Scientist: How does a nanobody grip a surface that mixes exposed charges with nonpolar side chains? That is the problem at this site on an ABC transporter ATP-binding protein from the Streptomyces griseus group.

The target is: MDFRCRPGTITALVGASGSGKTTVANLAARLWDVDSGAVRIGGADVRDLGSDRVMGLVTTVHQDVYLFDGTVRFNVTLGRPEATDAEVWAALAAAQCDDMVRALPGGLGHQLADGGSGLSGGQRQRLSIARALLKDSPVLILDEAVAAVDPRTEARIQEALARLVAGRTTVVIAHRLDTVREVDRIVVLAGGAVEAAGTHDELFTTSPTYRALLDTHSTQDVPTV

The starting nanobody is: QVQLVESGGGLVQAGGSLRLSCTASGRTISNLGMAWFRQAPGKERDRVSAIRPDGSFTWYHDSVKGRFTISRDNAKNTVYLQMNSLKPEDTAVYYCAASTRIFFSKESDYDYWGQGTQVTVSS

Predicted starting complex, target first:
Amino acid sequence: MDFRCRPGTITALVGASGSGKTTVANLAARLWDVDSGAVRIGGADVRDLGSDRVMGLVTTVHQDVYLFDGTVRFNVTLGRPEATDAEVWAALAAAQCDDMVRALPGGLGHQLADGGSGLSGGQRQRLSIARALLKDSPVLILDEAVAAVDPRTEARIQEALARLVAGRTTVVIAHRLDTVREVDRIVVLAGGAVEAAGTHDELFTTSPTYRALLDTHSTQDVPTV
Amino acid sequence: QVQLVESGGGLVQAGGSLRLSCTASGRTISNLGMAWFRQAPGKERDRVSAIRPDGSFTWYHDSVKGRFTISRDNAKNTVYLQMNSLKPEDTAVYYCAASTRIFFSKESDYDYWGQGTQVTVSS
Repeated sequence: MDFRCRPGTITALVGASGSGKTTVANLAARLWDVDSGAVRIGGADVRDLGSDRVMGLVTTVHQDVYLFDGTVRFNVTLGRPEATDAEVWAALAAAQCDDMVRALPGGLGHQLADGGSGLSGGQRQRLSIARALLKDSPVLILDEAVAAVDPRTEARIQEALARLVAGRTTVVIAHRLDTVREVDRIVVLAGGAVEAAGTHDELFTTSPTYRALLDTHSTQDVPTV
Repeated sequence: QVQLVESGGGLVQAGGSLRLSCTASGRTISNLGMAWFRQAPGKERDRVSAIRPDGSFTWYHDSVKGRFTISRDNAKNTVYLQMNSLKPEDTAVYYCAASTRIFFSKESDYDYWGQGTQVTVSS
């Protein structure tokens, strides 16, 4: 069974804990079809792909943000070291964190250490979104988790993510199933393989595994309305 | 910060059409998810339709699929709801709402709300 993420669409990966959602998302990123602009899951051996080419086409936004020892500028420009200060500030503004960086001693030259431990989780997350915006890859893998933060900070992160997702082919690792009603396609994983794919309405009718996932999440941590 | 103003409501006979508009001020809607909600007398407010910031995805409640069309014109900072083949059951106050979230399936995901416009469909 071939599965494809069409260009400019959002595909959610769902499955029970331990179903391989993150592994499959990373493999799907390596199967990007440059001719069609689609991501394909199945059939192809990822060991045959050139890793440098794949890494230039794909950006992953992780739940756990890692910042390197170095300046804010260094961290934001990892995917585009040649970026100008104007481009860096534009990416920071789009990520809703230019005001935070201007307030840091030295601004773009502010030195980060210990994985960015001097910044809050929400600040680190917005810097990683700026990094992703500046890299500007056609394919985005998004881990759907936001650190527990105050409502104003959460709103800024959500706005930054909306800017990042716009216009890109996006694969979302869904930890909460309320998001599946808003995506173009859902891919159900079981046993490390694609079991079914379709819209919410299609899968609700045709996939017992999908219905079971909805029941489990609705009793635990996914509000459905 | 964002003010949403609905217009285009009114009285219409069953089978007729109306086009609702929602114009935003104070902020561009180009990065906001937009939706129409409705609340009939004595009922809870329900989401009728939704649209992504770039217009690439639209959603419709089953009761309106094929009859209603949501669209947006980001240059005019306006979202529309074209309502065709109207039924008395469509009688409600219609609200425009906007969200900063990338996923906005629930009423609680919407940060900004208009005051609403009345739509009355007579038989």

Colleague: Every structure and binding verdict here comes from computation, not measurement. Numbering is sequential along each chain, with no antibody scheme. Initially, the nanobody's CDR3 residues I102 and F103 cover a largely nonpolar patch, while its R27, R47, R52, K65, R101 and K106 pair with target carboxylates.

Scientist: What do the nanobody mutations T100I/I102L do? In CDR3, T100 only grazes the target helix around E159, and I102 rests on target L161, A162 and V165.

Colleague: Predicted binding is improved, making this the current lead. I100 packs against target E159, and L102 against target A162 and V165. The loop may fit the helix better, though neither mutation can be credited alone.

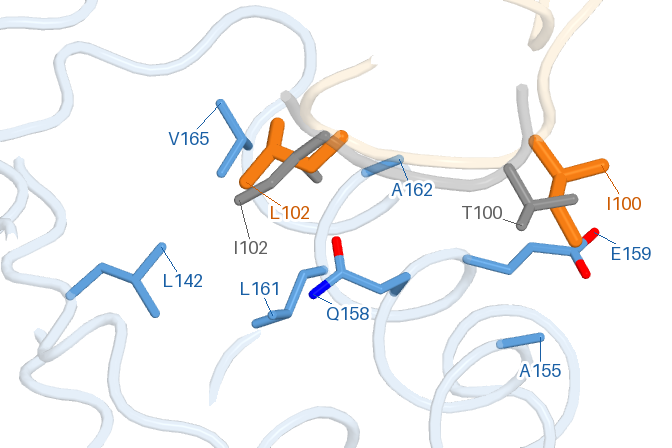
T100I/I102L beside target E159, A162 and V165, with old side chains gray, new ones orange and target residues blue. In every panel, a dashed line is a polar contact in that particular model; a bond that most other predictions lack is treated as absent in the text.

Scientist: And R27P/F57Y on that lead? R27 in CDR1 forms a salt bridge with target E159, and F57 in CDR2 lies against target E182.

Colleague: Predicted binding is greatly reduced. P27 makes no lasting contact, while Y57 still meets target E182 and hydrogen-bonds to the backbone of target R181. The lost charge, proline's rigidity or the added hydroxyl could be responsible.

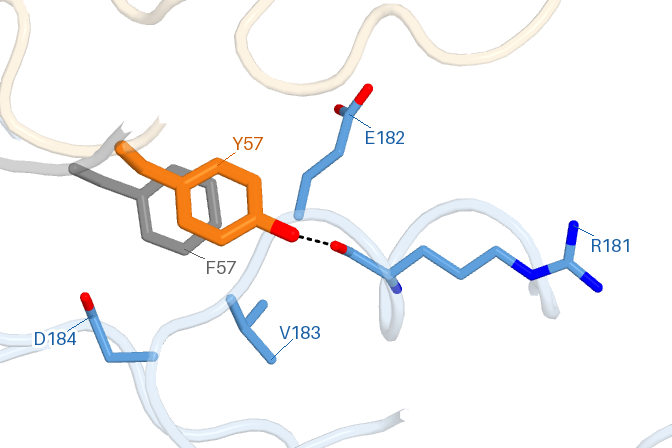
F57Y near target R181 and E182.

Scientist: What about F57M/S105N? Both old residues touch target E182, with CDR3's S105 also bonding to it through its backbone.

Colleague: This design has reduced predicted binding. M57 contacts target E182 and V183, and N105 bonds to the backbone of target D178. However, binder R52 loses target I10 and D184, which may outweigh those gains.

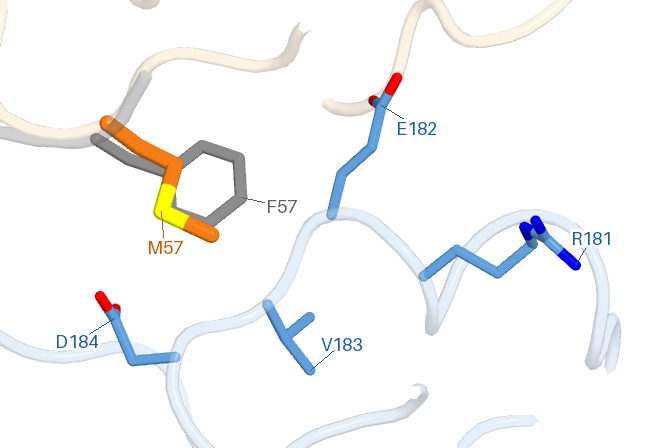
F57M beside target E182, V183 and D184.

Scientist: How does N31Q/S105R fare? N31 in CDR1 just brushes target R163, and S105 sits against target E182.

Colleague: Predicted binding is improved, and both mutations join the current lead. Q31 packs against target R163. R105 lies along target R181 and E182 and forms a salt bridge with target D221. Longer reach plausibly helps, despite the like charge of R181.

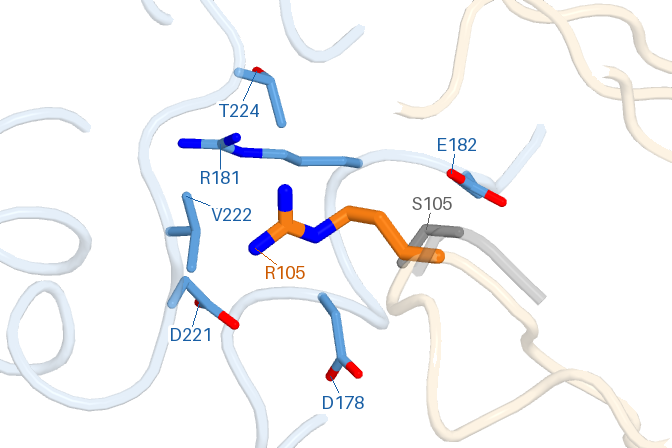
S105R among target R181, E182 and D221.

Scientist: Consider R101K/D109S in CDR3. R101 now rests against target Q158, while D109 has no stable partner on the target.

Colleague: Here predicted binding is reduced. K101 still touches Q158 and S109 stays out of contact, but framework R47 loses its salt bridge to target E182. Either mutation might shift how the nanobody sits.

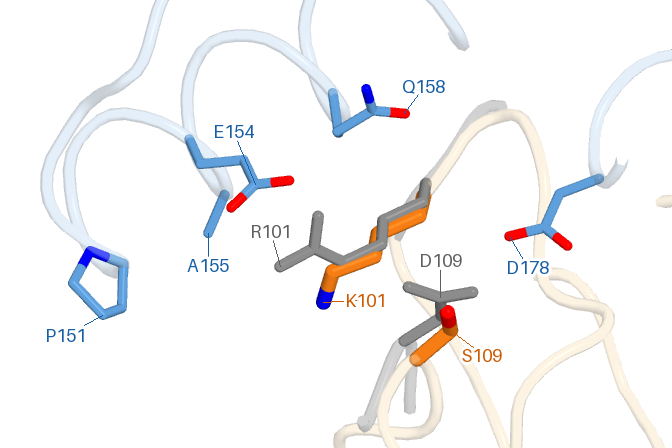
R101K/D109S with target E154, A155 and Q158.

Scientist: And R101L alone, at that same contact with target Q158?

Colleague: Predicted binding is sharply reduced, and no reliable pose emerges. Leucine probably lacks the reach and polarity that suit this polar part of the helix.

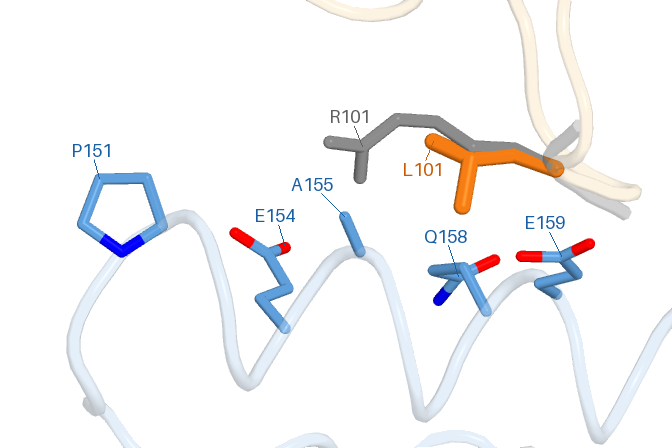
R101L laid onto the earlier design's pose, near target E154 and Q158.

Scientist: What happens with F57Q, replacing the ring that lies on target E182?

Colleague: It leaves predicted binding much reduced. Q57 contacts target D184, and binder R52 loses its salt bridge to that residue. The ring may therefore help position R52 as well as providing its own packing.

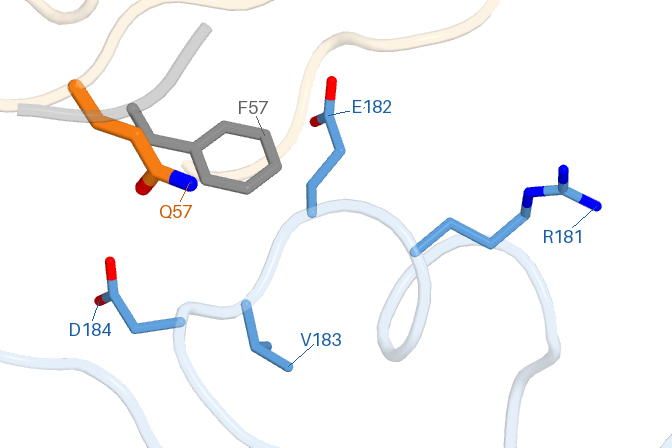
F57Q near target E182 and D184.

Scientist: How about L102R? The leucine sits on target A162 and V165.

Colleague: Predicted binding is greatly reduced, with no dependable pose. A likely reason is the cost of stripping water from a charged group to place it on a nonpolar patch.

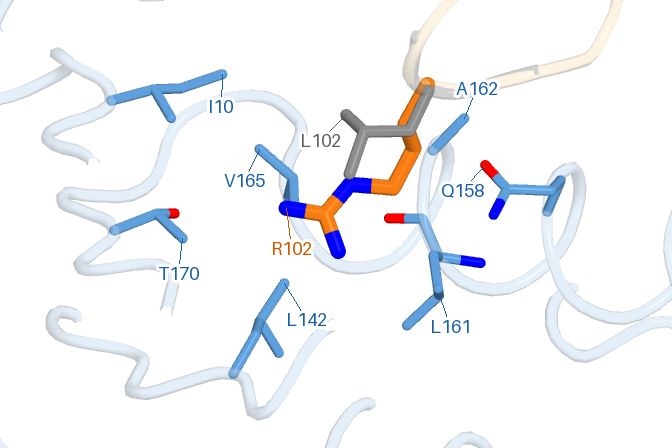
L102R overlaid on the earlier design's pose, by target L161, A162 and V165.

Scientist: And F57D/F104G? F57 presses on target E182, which CDR3's F104 only skims.

Colleague: The pair gives strongly reduced predicted binding and an uncertain placement. Aspartate could be repelled by target E182 and D184, and glycine could loosen CDR3, but the effects cannot be separated.

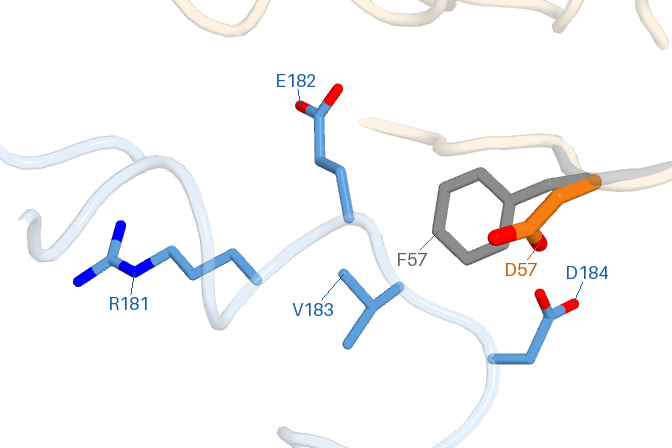
F57D placed on the earlier design's pose, near target E182 and D184.

Scientist: What does R101L/R105L do? R101 meets target Q158, while R105 reaches target R181, E182 and D221.

Colleague: Predicted binding is heavily reduced, without a trustworthy pose. R101L alone already has such an effect, so this says little about leucine at 105.

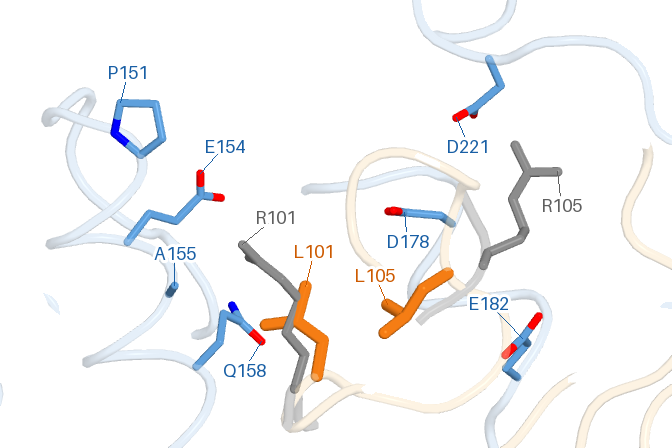
R101L/R105L laid onto the earlier design's pose, with target Q158, E182 and D221.

Scientist: What about F57I, putting a branched side chain where the ring meets target E182?

Colleague: Predicted binding is again greatly reduced. I57 touches target E182, V183 and D184, yet the bridge from binder R52 to D184 disappears, as it does with methionine and glutamine. Hydrophobicity alone seems insufficient, and phenylalanine's shape probably matters.

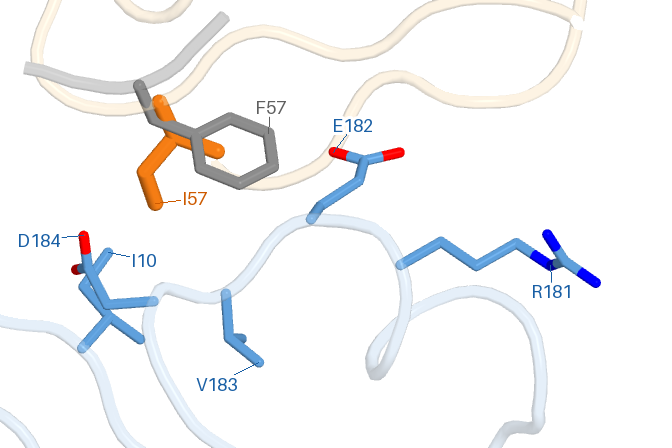
F57I beside target E182, V183 and D184.

Scientist: And R52M/I100Y? Besides pairing with target D184, CDR2's R52 touches target I10 and bonds to the backbone of target E182. I100 rests on target A155 and E159.

Colleague: Predicted binding is severely reduced, and the nanobody docks differently. M52 has no persistent contact, while Y100 lies against target P138, G167 and R168. Losing the arginine anchor, adding bulk at 100, or both may displace it.

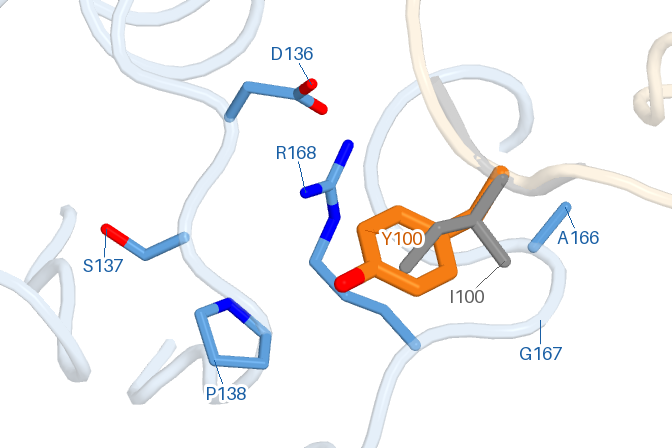
I100Y near target P138, G167 and R168, with the old binder laid onto the new pose.

Scientist: How does F57V/L102M turn out? The old residues cover target E182 and the target's A162 and V165, respectively.

Colleague: Its predicted binding is much reduced, and the pose is too uncertain for contacts to explain why. Given the other mutations at 57, losing the ring is a reasonable suspect, while methionine's role remains unknown.

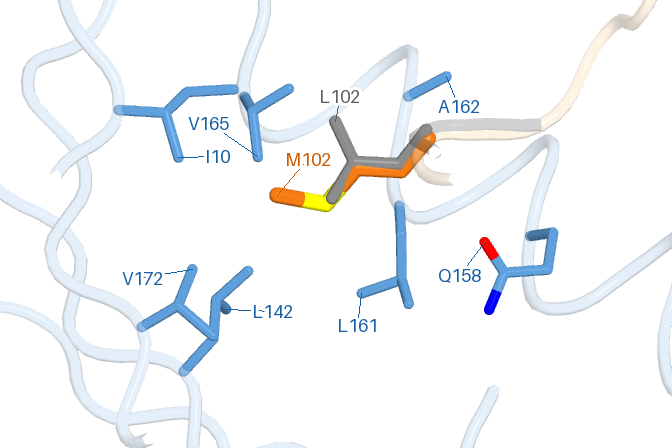
L102M among target L161, A162 and V165.

Scientist: What of I100G, removing the side chain that lies on target A155 and E159?

Colleague: Predicted binding is improved, so this becomes the current lead. G100 hardly contacts the helix, but the backbones of binder L102 and F103 gain hydrogen bonds to target Q158. Glycine may let the loop settle closer, apparently outweighing the loss of binder R27's bridge to target E159 and the approach of binder D111 to that same acid.

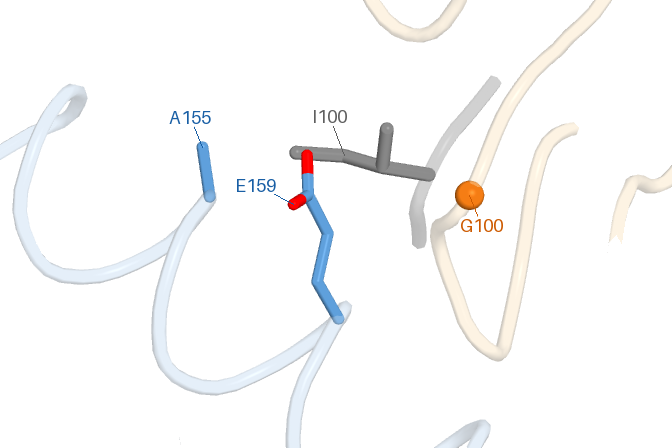
I100G beside target A155 and E159.

Scientist: And L32A/R105Y? L32 in CDR1 has no consistent target contact, and R105 now lies on target E182, close to target R181.

Colleague: That leaves predicted binding reduced. A32 remains out of contact, and Y105 packs against target D178 and E182, while binder W59 loses E182. Removing a positive charge near those acids may hurt, or A32 may support the loops less well.

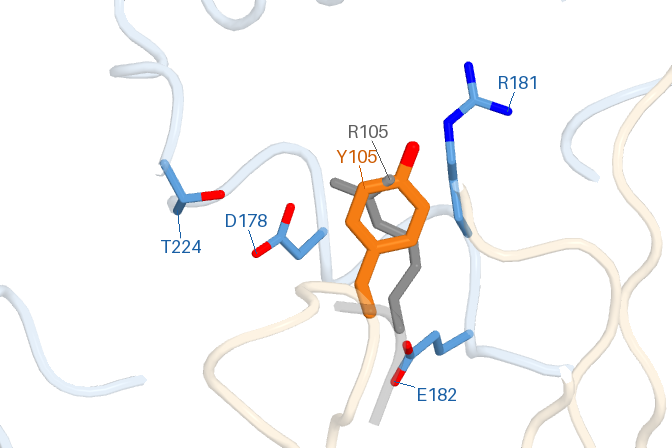
R105Y near target D178, R181 and E182.

Scientist: Which design comes out best overall?

Colleague: The one carrying N31Q/T100G/I102L/S105R relative to the start. Its predicted binding is greatly improved, and its interface is modelled with confidence.

Its sequence is: QVQLVESGGGLVQAGGSLRLSCTASGRTISQLGMAWFRQAPGKERDRVSAIRPDGSFTWYHDSVKGRFTISRDNAKNTVYLQMNSLKPEDTAVYYCAASGRLFFRKESDYDYWGQGTQVTVSS

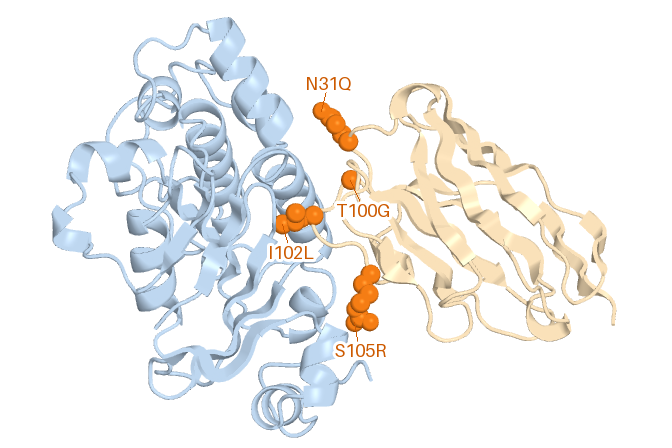
The final complex, with the target pale blue, the binder pale orange and side chains that differ from the start as orange spheres.

Scientist: So what does this target want from a binder?

Colleague: The predictions favor a nonpolar center, with binder L102 on target L161, A162 and V165, and binder F103 on target T179 and V183. Glycine at 100 appears to help their backbones bond to target Q158. Alongside, they favor phenylalanine at 57 and an arginine at 52 bridging to target D184, with framework R47 and K65 pairing with target E182 and D201. Long polar side chains suit the binder's rim: R101, and Q31 with R105, though those two are supported only as a pair.

The predictions argue against a charge at 102, leucine at 101, or replacing F57, especially where new contacts come at the cost of R52's salt bridge.